# Side-chain swaps in a nanobody against an archaeal SUI1 domain-containing protein

The target, a SUI1 domain-containing protein from a Thermoplasmata archaeon (possibly one domain of it): MSPDEFDEILSALDRETARIRVRAEPRRYNKPATVISGFPPGVDLAETTRALKNRLATGGSVVDGEVYLQGDHRARIREELARLGFDPETIEISDAALPKRGRRG

The starting nanobody, numbered sequentially rather than by an antibody scheme: QVQLVESGGGLVQAGDSLRLSCAASGLTDDIPAMGWFRQAPGREREFVASIAWVGRTGYGTDSVKGRFAISRDNAKNTMYLQMNSLKPEDTAVYYCAAARYEDGKYTLGYWGQGTQVTVSS

Structure prediction before any mutation:
């Protein structure tokens, strides 16, 4: 199998213009959650969440069409979504600081 | 060891339908994407359709997209190609292929042996 045939499979996948968005939200005791939104119709979010939880060794759930994961996984989430077949170039990750970096006690 | 086994090919008349299946076994990880390729005698192998684990689909040409539908059952690790309104030019050996994701890259690591589809005019 040549690399060009590999590119045919990926490049032919539906070029969804919707953007998957990833952000971190503060939770109890400055323990963040990672929230993933903007999934196109037809994505099985329950299966997606289960796969991500296994890969990232964390808890999580689906709420109102969004995937919630315990912890701040923004550093790894692009690669893990790509592993499930999402186009990594269409994923938008917020770099907004969480309170622990901006907090001075 | 990942193995891909195609089934569902055969001889049919123009206008008929066929459903191809590709069962994957020996998996240790989810397969990020699978696809169908076909090769007619004397021609280069061409891409037909693909599907990601998450359900995104792709098709090689508009003619295929309007007549063929790819689907996937992750619980059974099986991919399907529903082929409707078959034409003699769809005659080919159809191959199942599966991608894997390693070291930040996708590769096509696995191929089935192929199943023959013959469409009589």
């Amino acid at each position: 199998m040549s690399p060009d045939e590999f590119d045919e499979i990926l490049s032919a996948l539906d070029r969804e213009t919707a953007r998957i968005r990833v952000r971190a939200e503060p939770r109890r005791y400055n323990k963040p959650a990672t929230v993933i939104s903007g999934f196109p119709p037809g994505v099985d979010l329950a299966e997606t969440t289960r796969a991500l939880k296994n890969r990232l060794a964390t808890g999580g759930s689906v709420v109102d069409g969004e995937v919630y994961l315990q912890g701040d996984h923004r550093a790894r989430i692009r690669e893990e979504l790509a592993r499930l077949g999402f186009d990594p170039e269409t994923i938008e990750i917020s770099d907004a600081a969480l309170p622990k970096r901006g907090r001075r006690g | 060891q990942v193995q891909l086994v195609e089934s569902g090919g055969g001889l049919v008349q123009a206008g008929d339908s066929l459903r191809l299946s590709c069962a994957a076994s020996g998996l240790t990880d989810d397969i990020p994407a699978m696809g169908w390729f076909r090769q007619a005698p004397g021609r280069e192998r061409e891409f037909v359709a693909s599907i990601a684990w998450v359900g995104r689909t792709g098709y090689g040409t508009d003619s295929v997209k309007g007549r063929f539908a790819i689907s996937r059952d992750n619980a059974k690790n099986t991919m399907y190609l529903q082929m409707n309104s078959l034409k003699p030019e769809d005659t080919a050996v159809y191959y199942c292929a599966a991608a894997r994701y390693e070291d930040g890259k996708y590769t096509l690591g696995y191929w089935g042996q192929g199943t023959q589809v013959t469409v009589s005019s």

Every structure and binding effect described here was predicted by computation, not measured.

1. The first design put A33I into CDR1, where Ala33 only grazed the target's Ile9 and Leu10. In silico, its affinity was on par with the starting nanobody's, which remained the current lead. Ile33 reached target Leu13, but the binder's Ala52 traded Leu13 for Gly85, and its Arg56 lost a hydrogen bond to the target's Asp14 backbone. Gains and losses may simply have cancelled.

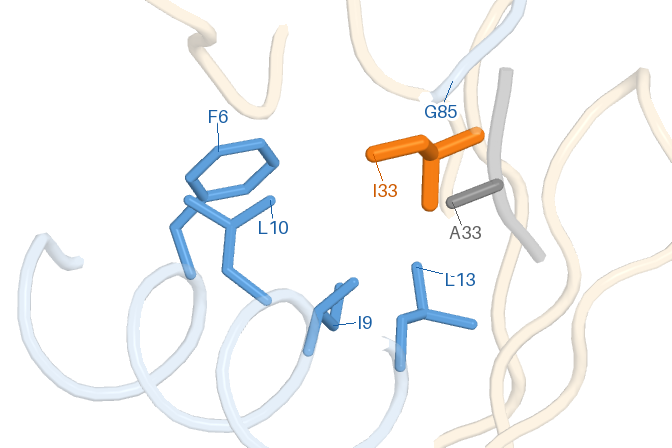
A33I near target Ile9, Leu10 and Leu13, with the old side chain gray, the new one orange and target residues blue. Dashes in these pictures mark polar contacts in a single prediction; the description keeps to bonds found in a majority of the models.

2. Y106M replaced a CDR3 tyrosine that lay against the target's Phe6, Leu10 and Ala82 and hydrogen-bonded to the Ala82 backbone. Built into the current lead, the swap loosened predicted binding. The complex could not be modelled reliably, but methionine offers neither a flat ring for that hydrophobic patch nor a hydroxyl for the backbone, which probably mattered.

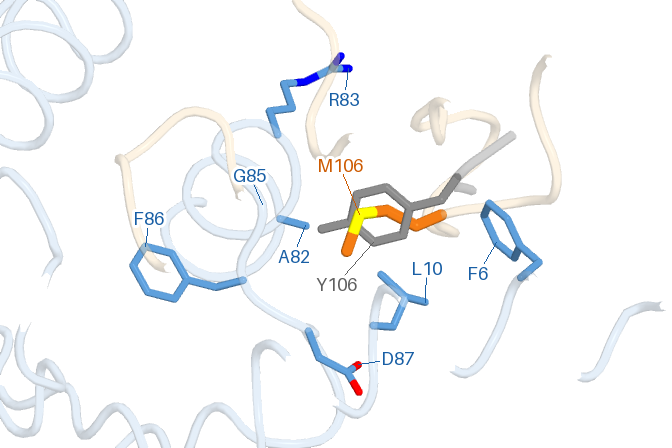
Y106M with target Phe6, Leu10 and Ala82.

3. I51E changed a CDR2 residue that just brushed target Leu13. In short, the prediction was much worse, and no trustworthy placement emerged. So slight a contact cannot explain that. This isoleucine usually points into a nanobody's own core, where a charge could unsettle the base of CDR2.

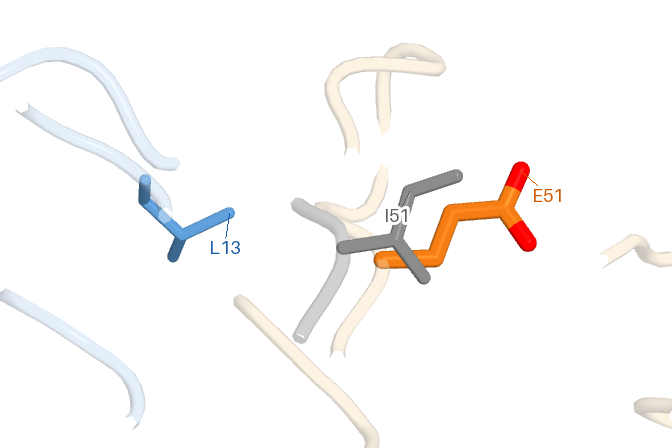
I51E beside target Leu13.

4. P32S and I51L came together. The binder's Pro32 had rested against target Arg83, while Ile51 skimmed Leu13. Computed affinity declined relative to the current lead, and the binding geometry was uncertain. Losing proline's rigidity or isoleucine's shape could each have disturbed a loop, and the pair did not separate the two.

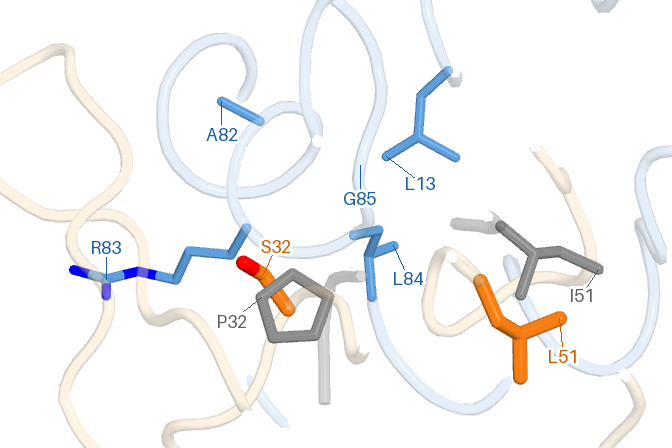
P32S and I51L with target Leu13, Arg83 and Leu84.

5. W53L removed a large CDR2 ring that lay across the target's Glu47, Thr48, Ala51 and Leu84. The swap tightened predicted binding, and this design became the current lead. Leu53 itself made only light contact, but its neighbour Val54 gained a backbone-to-backbone hydrogen bond with target Asp44 and a contact with Thr48. The binder's Arg56 reached target Val43, although it and Thr57 gave up their bonds to the Asp14 backbone. Tryptophan's bulk may have kept the loop from settling.

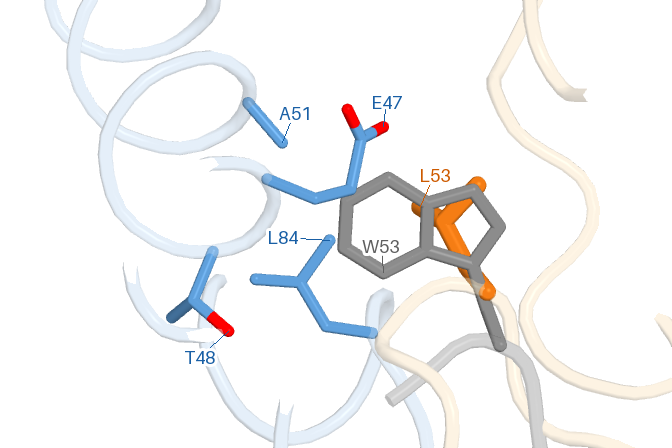
W53L with target Glu47, Thr48, Ala51 and Leu84.

6. The next design combined G55S and R56W in CDR2. Gly55 sat lightly by target Gly42. Arg56 lay along the target's Leu13, Pro40 and Val43, hydrogen-bonding to the Leu13 backbone and forming a salt bridge with Asp14. The computed verdict was far worse, with no dependable model of the complex. The turn may have needed glycine's flexibility, or tryptophan may have been too large.

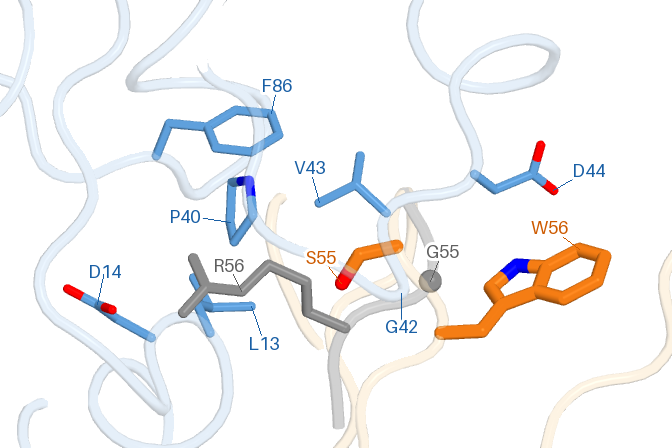
G55S and R56W among target Leu13, Asp14, Pro40, Gly42 and Val43.

7. V54T was paired with L108V. Besides its backbone bond to target Asp44, Val54 nestled against Thr48, Leu84 and Phe86, while Leu108 in CDR3 covered the target's Met1 and Phe6. Modelled affinity fell far below the current lead's, and the nanobody could not be placed with confidence. Threonine would put a hydroxyl into a largely nonpolar pocket and valine would shorten the reach of position 108, so either could have contributed.

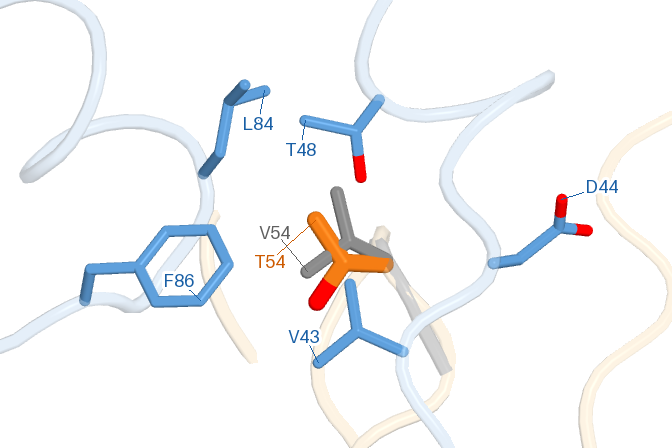
V54T with target Asp44, Thr48, Leu84 and Phe86.

8. A33I returned, now with R56A. Ala33 was grazing the target's Ile9 and Leu13, and Arg56 still held its contacts around Leu13, Asp14, Pro40 and Val43. Together the swaps tightened predicted binding greatly, and both entered the current lead. Ile33 lay against target Leu13 and Gly85, while Ala56 kept only glancing contacts. The binder's Ser50 also met Leu13, and Leu53 gained a backbone-to-backbone hydrogen bond with target Leu84. Removing the long arginine may have let the loops seat better, even without its salt bridge. A33I had been neutral in an earlier background, but R56A was never tried alone, so the credit stayed shared.

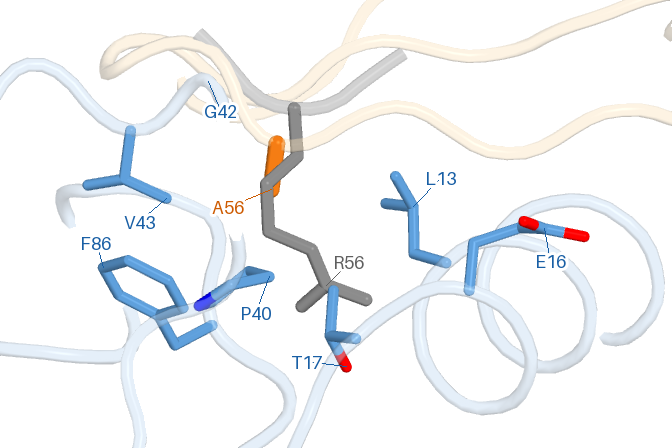
R56A with target Leu13, Thr17, Pro40, Val43 and Phe86.

9. Y101K and Y106M replaced two CDR3 tyrosines. Tyr101 leaned on the target's Glu79 and Ala82. Tyr106 touched Phe6, Leu10, Ala82 and Pro88 and hydrogen-bonded to the backbones of Ala82 and Phe86. Summed up, the prediction was much worse, and it yielded no convincing complex. Y106M had already hurt on its own, so the separate cost of Lys101 was unclear.

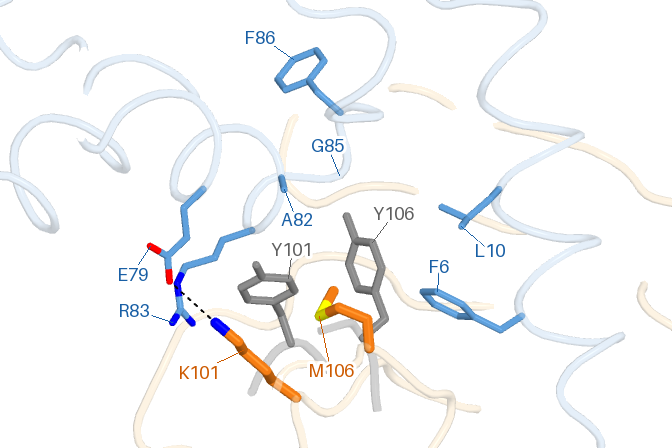
Y101K and Y106M with target Phe6, Leu10, Glu79, Ala82 and Phe86.

10. I51K revisited the isoleucine at the fringe of target Leu13. In silico, affinity dropped steeply relative to the current lead. Lys51 made the same faint contact, but the binder's Ile33 lost target Gly85 and its Val54 lost Val43. With both charges faring badly here, position 51 probably served to support the loops from within.

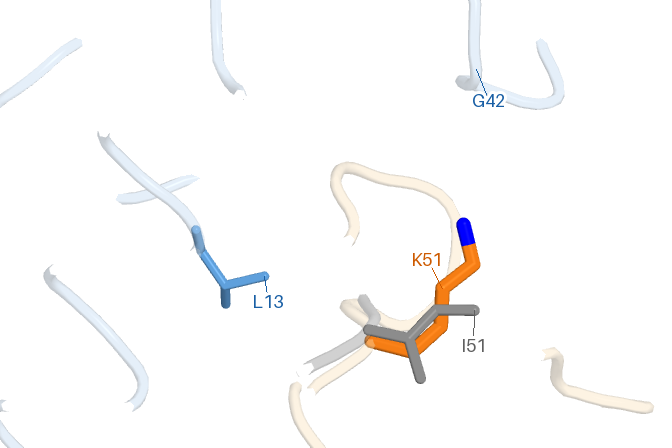
I51K near target Leu13 and Gly42.

11. I33K put a charge where Ile33 met the target's Leu13 and Gly85. Introduced into the current lead, it greatly loosened predicted binding. Lys33 did form a salt bridge with target Asp14 and a hydrogen bond to the Gly85 backbone, but the nanobody moved. Its framework residues Phe37 and Arg45 lost target Glu5, and Phe47 lost Glu8. The new polar bonds apparently could not pay for the disrupted fit.

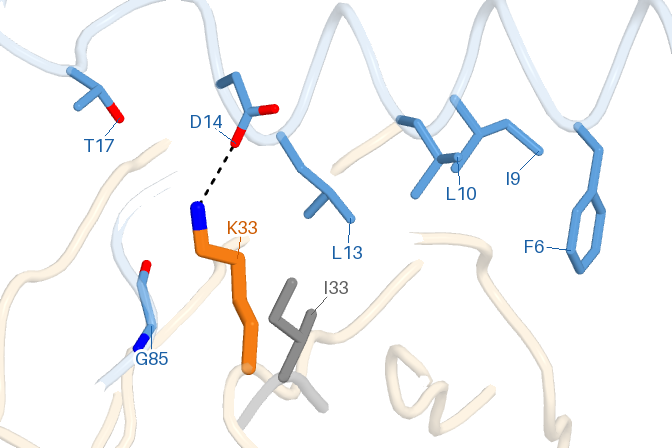
I33K with target Leu13, Asp14 and Gly85.

12. T57S took a methyl group from a CDR2 residue that lightly touched the target's Ala12, Leu13 and Glu16. The modelled result, briefly put, was far worse. Ser57 made no lasting contact, and the nanobody settled differently, parting its Ile33 from target Leu13 and its Phe37 and Arg45 from Glu5. Threonine's own contacts did not explain so large an effect, though its branched side chain may have steadied the strand.

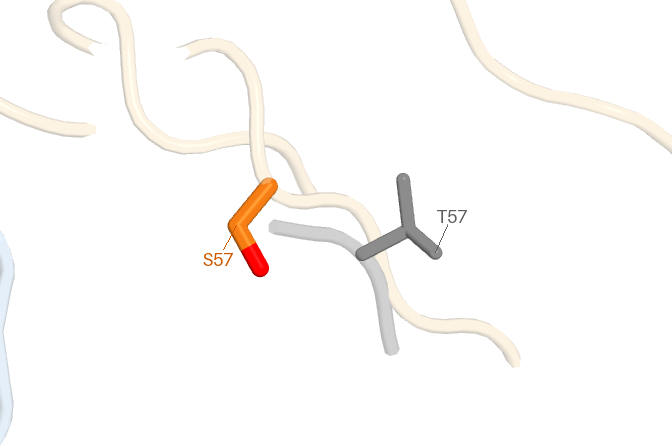
T57S, with the earlier binder superposed on the new model and no target residue near enough to draw.

13. A52N came with R100E. Ala52 in CDR2 sat against target Gly85, and Arg100 in CDR3 had no consistent contact. Computed affinity improved over the current lead, and both swaps were carried forward. Asn52 touched the target's Leu84 and Gly85 and hydrogen-bonded to the Gly85 backbone, while the binder's Pro32 let go of Arg83. A small amide suits such exposed backbone and offered a plausible explanation. Glu100 stayed clear of the target, but an indirect effect of the charge reversal could not be excluded.

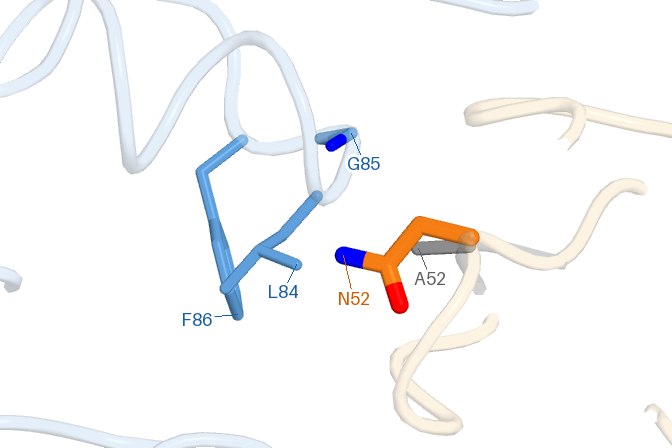
A52N with target Leu84, Gly85 and Phe86.

14. A56Y placed a ring where Ala56 skimmed the target's Leu13, Thr17, Val43 and Phe86. The swap weakened predicted binding relative to the current lead. Yet Tyr56 hydrogen-bonded to the target's Leu13 backbone and lay against Leu13, Glu16, Ala18, Pro40, Val43 and Phe86. Those contacts did not explain the decline. Together with the arginine and tryptophan designs, it suggested that bulk here carried a cost, perhaps by crowding the loop.

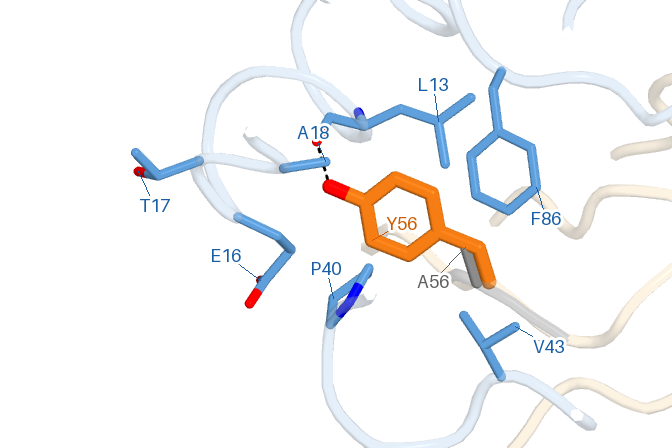
A56Y among target Leu13, Glu16, Pro40, Val43 and Phe86.

15. I51L was combined with N52K. Ile51 still just brushed target Leu13, while Asn52 contacted Leu84 and held the Gly85 backbone. The computed answer was much worse. Leu51 lost touch with the target, and Lys52 lay on Gly85 and Phe86 without the hydrogen bond. The nanobody shifted, and its Leu53 came away from target Leu84. Lysine may have been too long, but I51L had appeared in a weaker design before and could share the blame.

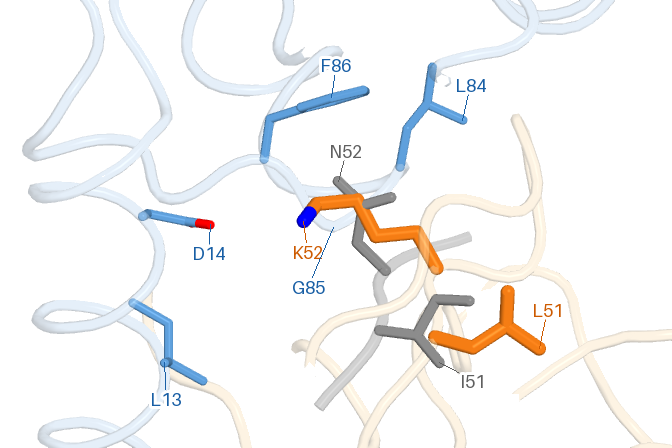
I51L and N52K with target Leu13, Leu84, Gly85 and Phe86.

16. L108F and G109K changed the end of CDR3, where Leu108 now only grazed target Met1 and Gly109 made no regular contact. In silico, affinity was on par with the current lead, so neither swap was kept. Phe108 spread over the target's Met1, Phe6 and Ile9, and Lys109 stayed unengaged. Either the extra packing was worth little or the lysine offset it.

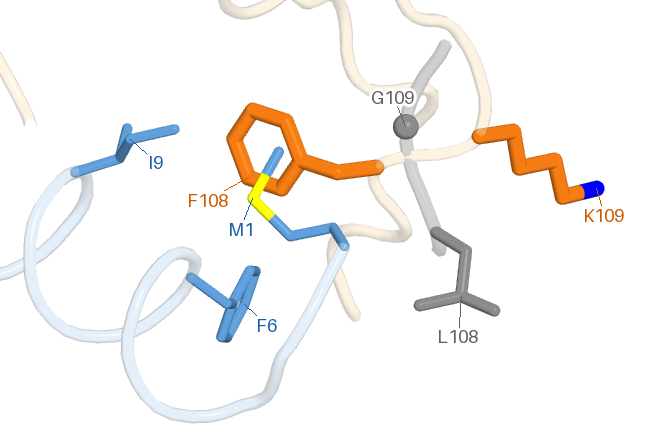
L108F and G109K near target Met1, Phe6 and Ile9.

17. L53Y came with A97G. Leu53 rested on target Leu84 and shared a backbone hydrogen bond with it, while Ala97 in CDR3 lightly touched Met1. The pair preserved predicted binding, leaving the current lead unchanged. Tyr53 kept both Leu84 interactions and Gly97 still brushed Met1. Position 53 seemed to accept a ring smaller than tryptophan's, perhaps because its hydrogen bond came from the main chain.

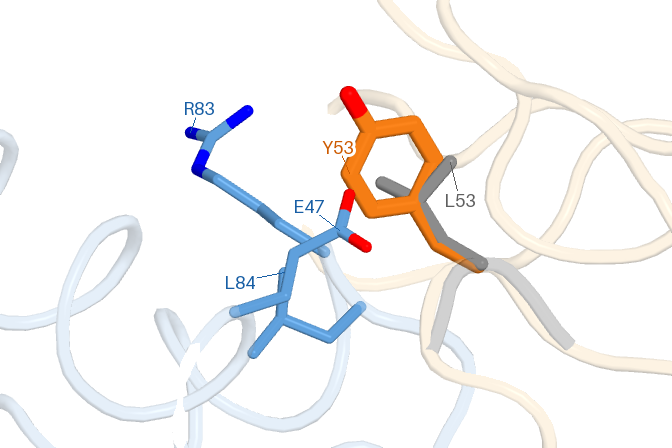
L53Y with target Glu47, Arg83 and Leu84.

18. N52F replaced the amide that touched the target's Leu84 and Gly85 and bonded to the Gly85 backbone. The prediction came out far worse. Phe52 kept the contacts but not the hydrogen bond, and the nanobody was displaced, its Ile33 leaving target Leu13 and Gly85 and its Phe37 leaving Glu5. Since alanine had been tolerated here, the ring's size was probably the larger problem.

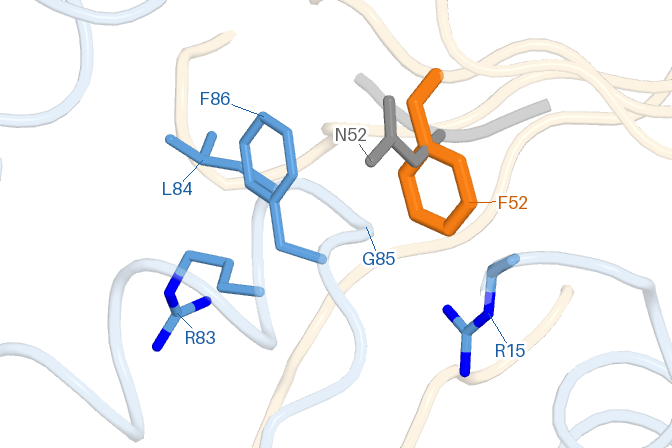
N52F with target Leu84, Gly85 and Phe86.

19. I33T made the residue lying against the target's Leu13 and Gly85 smaller and more polar. Modelled affinity declined relative to the current lead. Thr33 only skimmed target Ile9 and Gly85, and the binder's Tyr106 lost its hydrogen bond to the Phe86 backbone. In this background, isoleucine's nonpolar reach to Leu13 appeared useful.

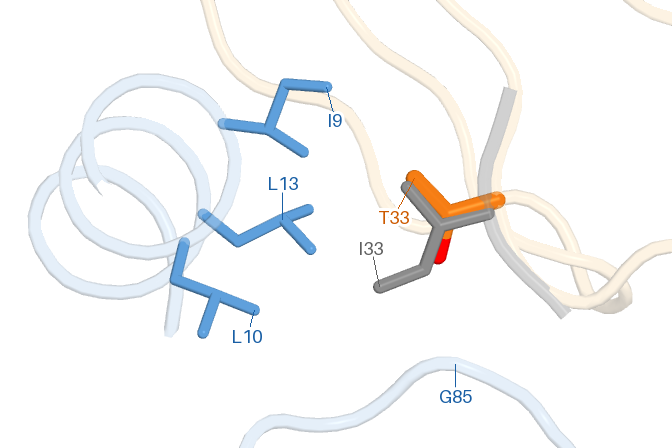
I33T with target Ile9, Leu13 and Gly85.

The best overall was design 13, carrying A33I, A52N, W53L, R56A and R100E. It was predicted to bind far better than the starting nanobody, with a confidently modelled interface.

Its sequence: QVQLVESGGGLVQAGDSLRLSCAASGLTDDIPIMGWFRQAPGREREFVASINLVGATGYGTDSVKGRFAISRDNAKNTMYLQMNSLKPEDTAVYYCAAAEYEDGKYTLGYWGQGTQVTVSS

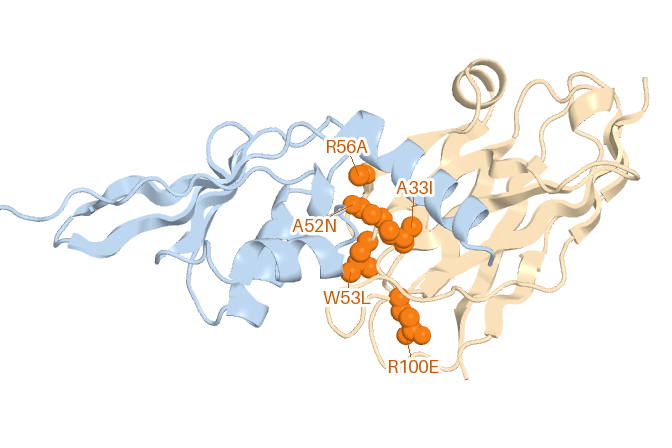
The final complex, with the target pale blue, the binder pale orange and side chains that differ from the start as orange spheres.

The predictions favored a binder that covered the target's N-terminal helix with nonpolar side chains and hydrogen-bonded to the backbone from Ala82 to Phe86. Binder Tyr106 bridged those regions, and methionine was a poor substitute. Ile33 supplied a hydrophobic contact with target Leu13, and Tyr101 lay along Glu79, Ala82 and Arg83. The framework's Phe37, Phe47 and Trp111 lined the N-terminal helix and Arg45 paired with its Glu5, although none of these was varied.

In CDR2, the models favored compact residues: asparagine at 52 against the target's Gly85 backbone, leucine or perhaps tyrosine at 53 against Leu84, valine at 54 in the pocket by Leu84 and Phe86, and alanine at 56. They also favored keeping Ile51 and Thr57, despite their faint contacts. They disfavored charge at binder positions 33 and 51, bulk at 52 and 56, and tryptophan at 53. An added salt bridge or broader contact was no guarantee of better predicted binding, particularly when it pulled the framework off the target's helix.